# Editing a nanobody against the toxin ParE1/3/4

The target was toxin ParE1/3/4 from Sphingomonas.

Target sequence: MTRSIWSASALADLGDIDRYFQDRSPDFARRVGASAIDAARLLADSPYLGPAFAGEIRKWSIRGTEYFILYRPVPDGVDIVRVMHSRRDTPHES

Starting nanobody, numbered sequentially along the chain: QVQLVESGGGLVQPGGRLRLSCAASGFTFSDYVMQWYRQSPGTERELVAAILNEDDGTDYGDSVKGRFTISRDNAKTTVYLEMNSLKPEDTATYYCSARYNSDRYWGRGTQVTVSS

Modelled complex:
Amino acid sequence: MTRSIWSASALADLGDIDRYFQDRSPDFARRVGASAIDAARLLADSPYLGPAFAGEIRKWSIRGTEYFILYRPVPDGVDIVRVMHSRRDTPHES
Amino acid sequence: QVQLVESGGGLVQPGGRLRLSCAASGFTFSDYVMQWYRQSPGTERELVAAILNEDDGTDYGDSVKGRFTISRDNAKTTVYLEMNSLKPEDTATYYCSARYNSDRYWGRGTQVTVSS
């Protein structure tokens, strides 16, 4: 039996997405969350499907959004490490 | 209308080979993760293989790793499963599956029987 375990950081990332879109596009935030959960289930069965990102961490882009999952294969599935936005237009602090 | 049509199943002796094909239509094939699952009577479906792209992104169930190879041809909208060194334990109905976020489609399956 395979499993997906969500880190505190990944759960916080989902919470941040929900809060950001609550008054803007709550349906979009719901789709990101649902798609992330579905991706975690896919990756639990196919841990090496996503491309390598750094060390043991692999990346999975959530289709139809600007978000991606960082995750780690483990013996019985995956650990979900982060859910992050693929584009960063925050200026460099200078 | 989404369709996934498997073919290439059959009866084969232990140690034999088969190649399964799954012809897909009704969706943008290159956008979907393609998978093979199998199911024996009294068991749950289990992942056999998954493929993201033609040249990248594959994974396999532990029991078939090194013996089975998944591939896809986006121009022909077809996914393949090359099965080598077949064992009686590989006897199952093999299902093609397509997945994009929460969307998932299944084929009707093709029977593979490995027996003396």
């Amino acid at each position: 039996m395979t499993r997906s375990i969500w880190s505190a950081s990944a759960l916080a990332d989902l919470g941040d997405i929900d809060r950001y879109f609550q008054d803007r596009s709550p349906d979009f935030a719901r789709r990101v969350g649902a798609s992330a959960i579905d991706a975690a289930r896919l990756l639990a069965d196919s841990p090496y499907l996503g491309p390598a990102f750094a060390g043991e961490i692999r990346k999975w882009s959530i289709r139809g959004t600007e978000y991606f999952i960082l995750y780690r294969p483990v013996p019985d599935g995956v650990d979900i490490v982060r859910v992050m936005h693929s584009r960063r237009d925050t200026p460099h602090e200078s | 209308q989404v369709q996934l049509v498997e073919s290439g199943g059959g009866l084969v002796q232990p140690g034999g080979r088969l190649r399964l094909s799954c012809a897909a239509s009704g969706f943008t094939f290159s956008d979907y993760v393609m998978q093979w699952y199998r199911q024996s009577p009294g068991t749950e479906r289990e992942l056999v293989a998954a493929i993201l792209n033609e040249d990248d992104g594959t994974d396999y169930g532990d029991s078939v790793k090194g013996r089975f190879t998944i591939s896809r041809d986006n121009a022909k909208t077809t996914v393949y499963l090359e099965m080598n060194s077949l064992k009686p334990e590989d006897t199952a109905t093999y299902y093609c599956s397509a997945r994009y976020n929460s969307d998932r489609y299944w084929g009707r399956g093709t029977q593979v029987t490995v027996s003396s």

All structures and binding outcomes here were computed predictions, not measurements.

## A50→T + R99→S + Y100→F

This candidate was predicted to diminish binding, and it had no reliable modelled placement. In the starting nanobody, A50 (CDR2) lay against target L49. In CDR3, R99 touched target L42 and hydrogen-bonded to the D38 backbone, while Y100 met target R63. Serine was probably too short to replace arginine, though no edit could be blamed individually. The start remained the running best.

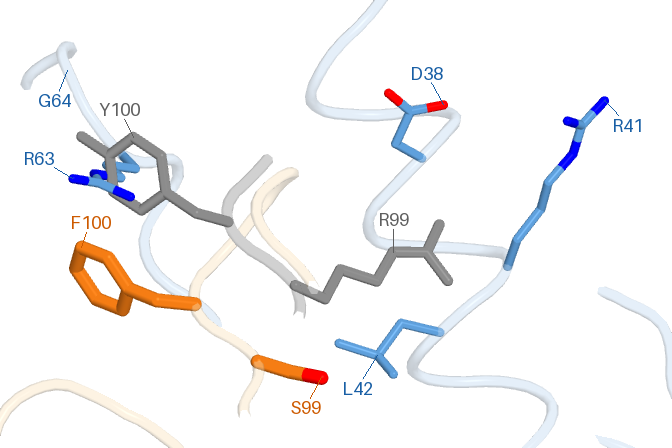
R99→S and Y100→F near target D38, L42 and R63, with old side chains gray, new ones orange and target residues blue. Only one of the repeated predictions is pictured each time, with dashes for its possible hydrogen bonds; the text goes by what most predictions agree on, which may be fewer bonds.

## G57→N

Asparagine at this CDR2 position was predicted to boost binding. Glycine had only grazed target L49, whereas asparagine hydrogen-bonded to its backbone. That added polar link plausibly explained the gain, and the candidate became the running best.

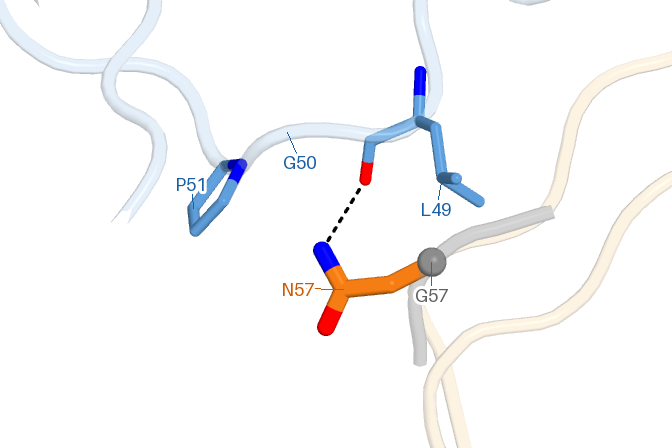
G57→N beside target L49, G50 and P51.

## D59→G

Predicted binding diminished sharply, and the edit was dropped. Binder D59, in CDR2, had rested against target S46 and Y48 and hydrogen-bonded to the Y48 backbone. The candidate could not be placed reliably, but losing the side chain likely removed an anchor on this target loop.

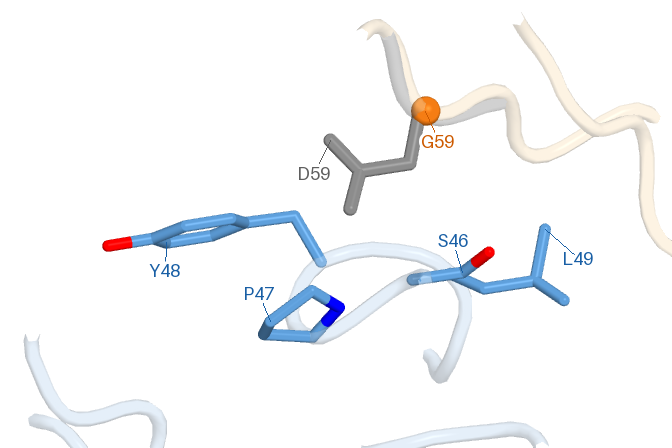
D59→G, laid onto the earlier pose, near target S46, Y48 and L49.

## V33→L

Leucine was predicted to diminish binding greatly and was not kept. Binder V33, in CDR1, had nestled among target L42, L49 and W60. No dependable complex emerged. Since leucine is also hydrophobic, its extra length or different branching probably fitted this patch poorly.

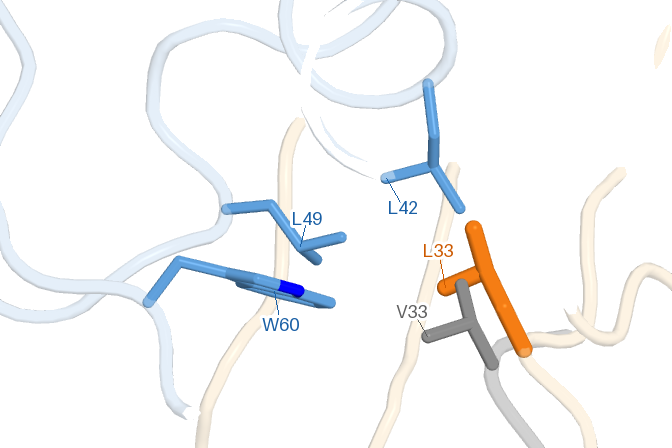
V33→L among target L42, L49 and W60.

## Y100→L + N101→L + S102→R

These CDR3 edits were predicted to diminish binding severely, leaving the placement uncertain. Binder Y100 and N101 had both touched target R63, with N101 hydrogen-bonding to its backbone, and the S102 backbone had bonded to target D38. Changing three adjacent residues may have disturbed the whole loop. The running best stood.

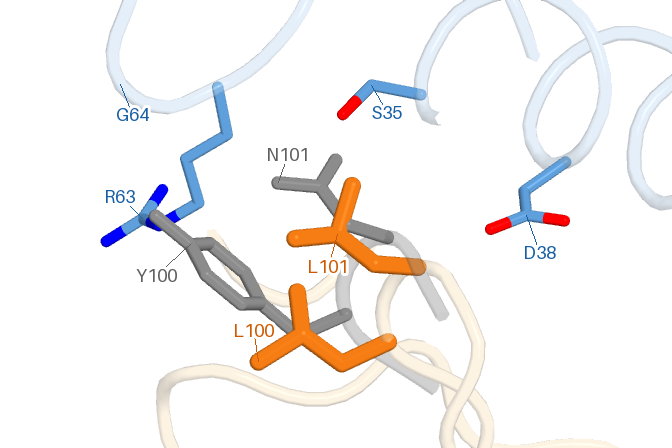
N101→L and Y100→L near target S35, D38 and R63.

## S102→T

The model predicted that threonine would boost binding. Serine's backbone hydrogen bond to target D38 gave way to close contact with target A34 and D38, plausibly through the added methyl group. Elsewhere, binder R99 gained a salt bridge to target D38, while binder V33 lost touch with target L49. The edit joined the running best.

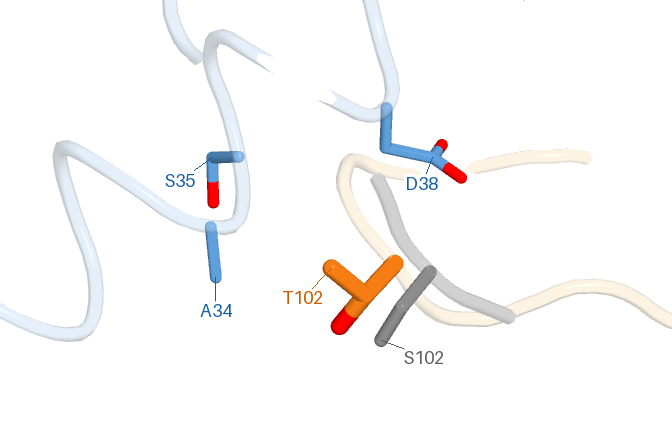
S102→T beside target A34, S35 and D38.

## S30→W + N57→V + N101→V

A large drop in binding was predicted, and the candidate was discarded without a trustworthy pose. Binder S30 (CDR1) had only brushed target R63, but N57 and N101 had hydrogen-bonded to the target backbone at L49 and R63, respectively. Valine side chains cannot make such bonds, and the bulky tryptophan may have contributed too.

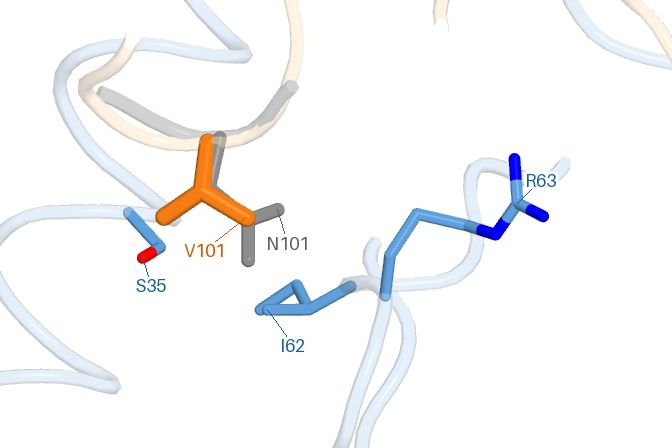
N101→V, laid onto the earlier pose, near target S35, I62 and R63.

## N57→Y + T58→K + N101→K

This trio was predicted to diminish binding markedly and was set aside. It replaced the same two hydrogen-bonding asparagines, along with binder T58, which had skimmed target Y48 and L49. The new contacts were unresolved, but lysine at 101 could have brought unfavorable positive charge near target R63.

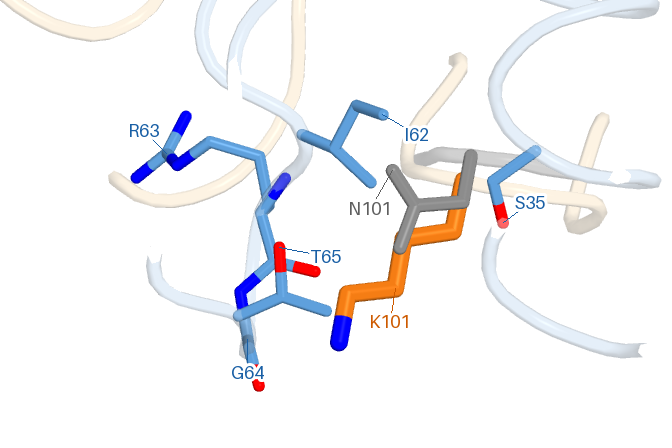
N101→K, laid onto the earlier pose, near target S35, R63 and G64.

## V33→W + D59→M + N101→V

Modelled binding diminished steeply, so none of these edits was retained. Binder V33 had touched target W60, while D59 and N101 had bonded to the target backbone at Y48 and R63. Crowding at 33 or lost polar groups at the other two sites could explain the result, though no credible placement was available to check.

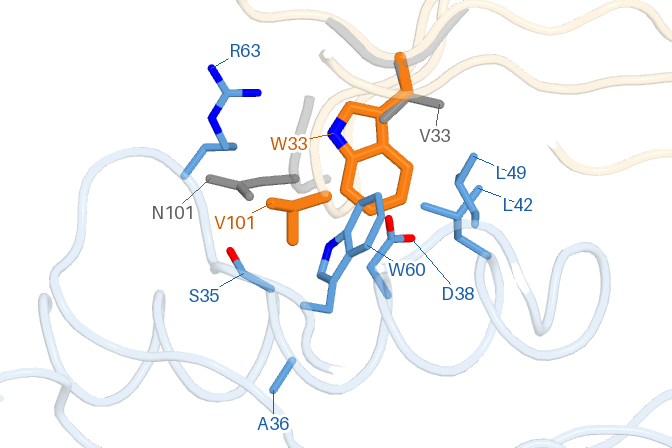
V33→W and N101→V, laid onto the earlier pose, near target S35, L42, W60 and R63.

## S30→D + D31→K + N101→I

These edits were predicted to diminish binding heavily, and the running best was unchanged. Binder D31, in CDR1, had formed a salt bridge with target R63, which lysine would be expected to repel. Isoleucine also removed the amide of binder N101, and aspartate at the marginal position 30 evidently did not compensate. The binding geometry remained uncertain.

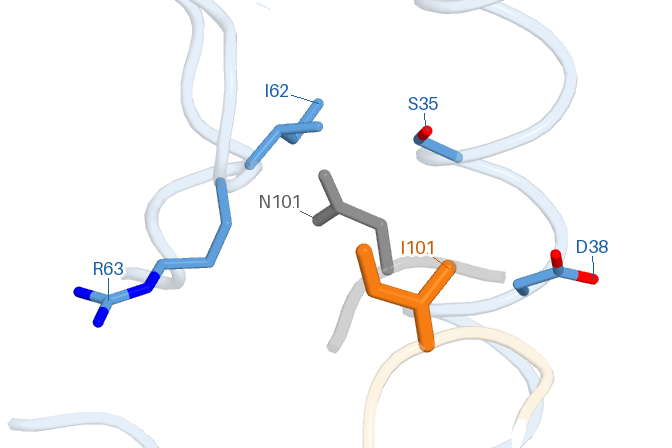
N101→I near target S35, D38 and R63.

## N53→D + D55→G + R99→M

Together, these edits were predicted to boost binding. In CDR2, binder N53 had made no lasting contact, but aspartate formed a salt bridge with target R63. Position 55 lacked a stable contact before and after. Methionine at 99 gave up arginine's hydrogen bond and salt bridge to target D38, instead lying against D38 and L42.

Binder Q35 also reached target L42, and binder D59 reached target L49. The new charge pair and closer fit may both have helped, and all three edits were carried forward.

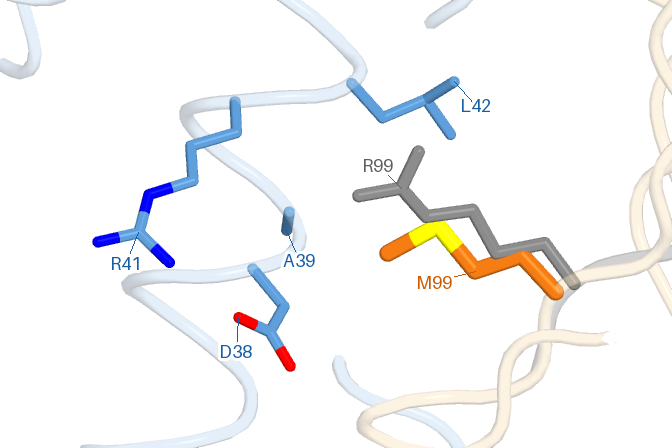
R99→M beside target D38, A39 and L42.

## N57→Y

Tested alone, tyrosine was predicted to diminish binding drastically and was rejected. Binder N57 had hydrogen-bonded to the backbone of target L49, and the candidate found no convincing placement. Because glycine had been tolerated without that bond, the ring's bulk was the likelier problem.

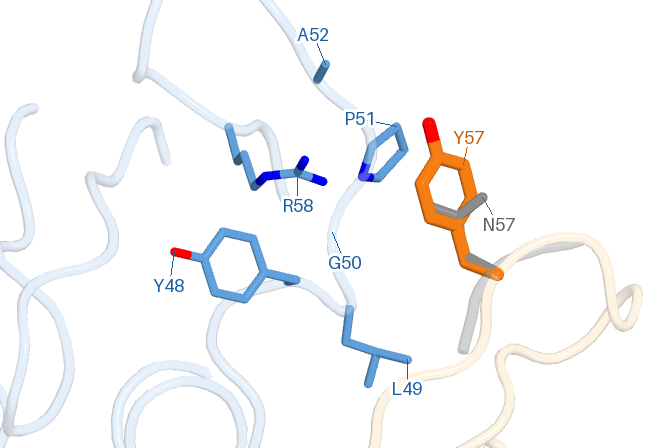
N57→Y, laid onto the earlier pose, near target Y48, L49 and P51.

## L52→I + D53→E + N101→K

The prediction was for greatly diminished binding, with no reliable complex. Binder L52 (CDR2) had touched target L49 and W60, while D53 and N101 had engaged target R63. Altered branching, a longer acid or lysine's charge could each have been responsible. The running best stayed in place.

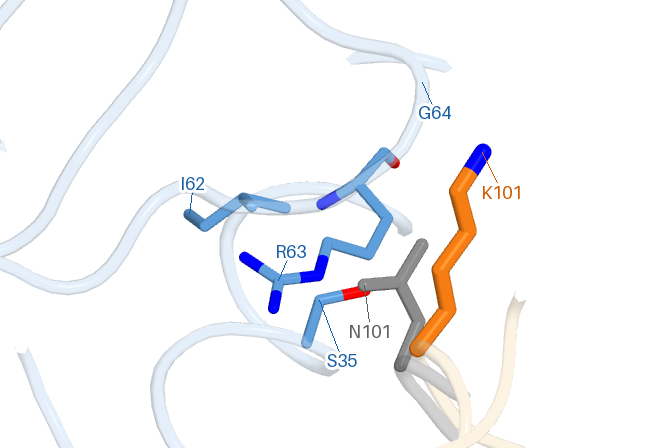
N101→K, laid onto the earlier pose, near target S35, I62 and R63.

## L52→T + E54→D + N101→Q

This combination was predicted to boost binding. Threonine preserved leucine's contacts with target L49 and W60, and binder position 54 went from no consistent contact to grazing target R63. Glutamine kept asparagine's contact with target S35 and its bond to the R63 backbone, while also touching and hydrogen-bonding to target R31.

Binder framework residue Y37 met target D45, although binder N57 lost its hydrogen bond. The longer amide's reach was a plausible advantage, but it was not tested alone. This candidate became the running best.

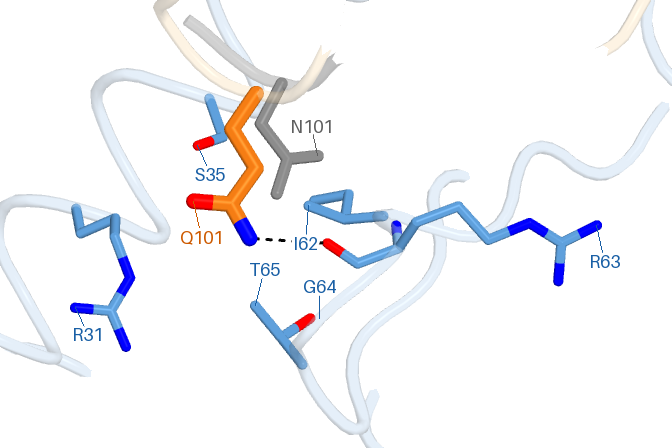
N101→Q near target R31, S35 and R63.

## M99→F

Phenylalanine left predicted binding essentially unchanged. Like methionine, it lay against target D38 and L42, and it also reached A39. However, binder Q101 lost its contacts with target R31 and S35, perhaps offsetting that gain. Methionine was retained.

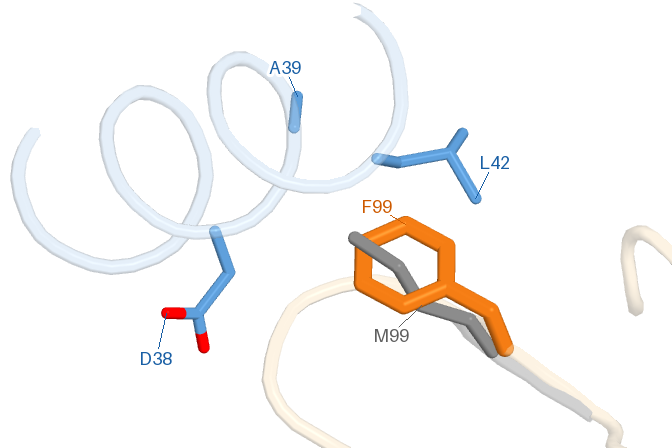
M99→F beside target D38, A39 and L42.

## I51→F

This CDR2 edit was predicted to diminish binding strongly and was not adopted. Both isoleucine and phenylalanine made only glancing contact with target L49, so the contacts did not explain the loss.

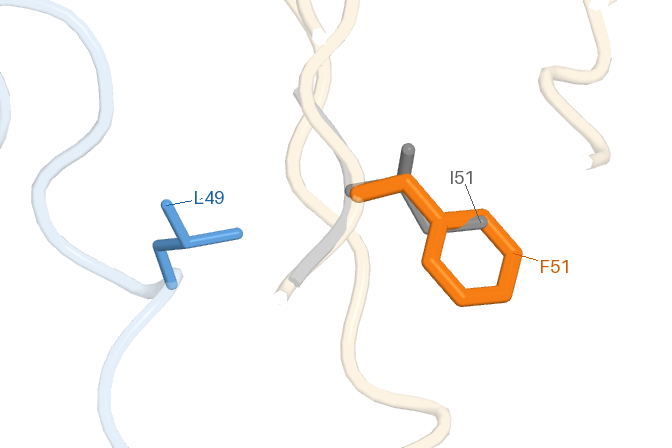
I51→F near target L49.

## T102→A

Alanine was predicted to diminish binding by a wide margin. Threonine's contact with target A34 was replaced by a backbone hydrogen bond to target D38. Binder Y37 also lost touch with target D45, and binder Q101 lost its bond to target R31. Threonine's larger, branched side chain may have helped position CDR3, and it was kept.

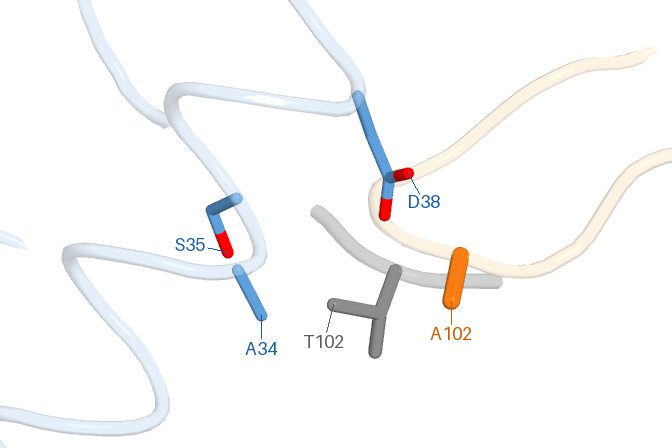
T102→A beside target A34, S35 and D38.

## The final design

The overall best carried L52→T + N53→D + E54→D + D55→G + G57→N + R99→M + N101→Q + S102→T. It was predicted to bind far better than the start, with a confidently modelled interface.

Final sequence: QVQLVESGGGLVQPGGRLRLSCAASGFTFSDYVMQWYRQSPGTERELVAAITDDGDNTDYGDSVKGRFTISRDNAKTTVYLEMNSLKPEDTATYYCSAMYQTDRYWGRGTQVTVSS

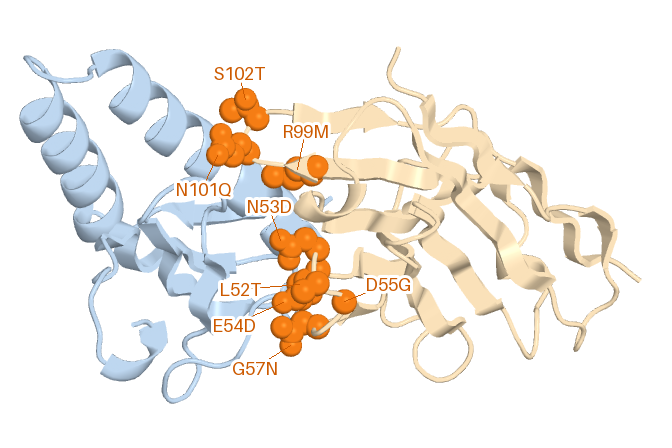
The final complex, with the target pale blue, the binder pale orange and side chains that differ from the start as orange spheres.

## What the predictions favored

The target's hydrophobic patch of L42, L49 and W60 was covered by compact binder residues V33, A50 and T52, joined by Q35 and by M99, where phenylalanine did about as well. On the neighboring target stretch from D45 to L49, binder framework residues Y37 and L47 made contact, and D59 hydrogen-bonded to the Y48 backbone. Asparagine was preferred at binder position 57, although its hydrogen bond did not persist.

Around target R63, the favored design placed an aspartate at binder position 53, a tyrosine at 100 and an amide at 101, where glutamine also reached target R31. Threonine at 102, against target A34, outperformed both serine and alanine.

Single edits argued against leucine at binder position 33, aromatic rings at 51 or 57, glycine at 59 and alanine at 102. The predictions also disfavored lysine near target R63 and hydrophobic residues at binder position 101, though that evidence came only from combined edits.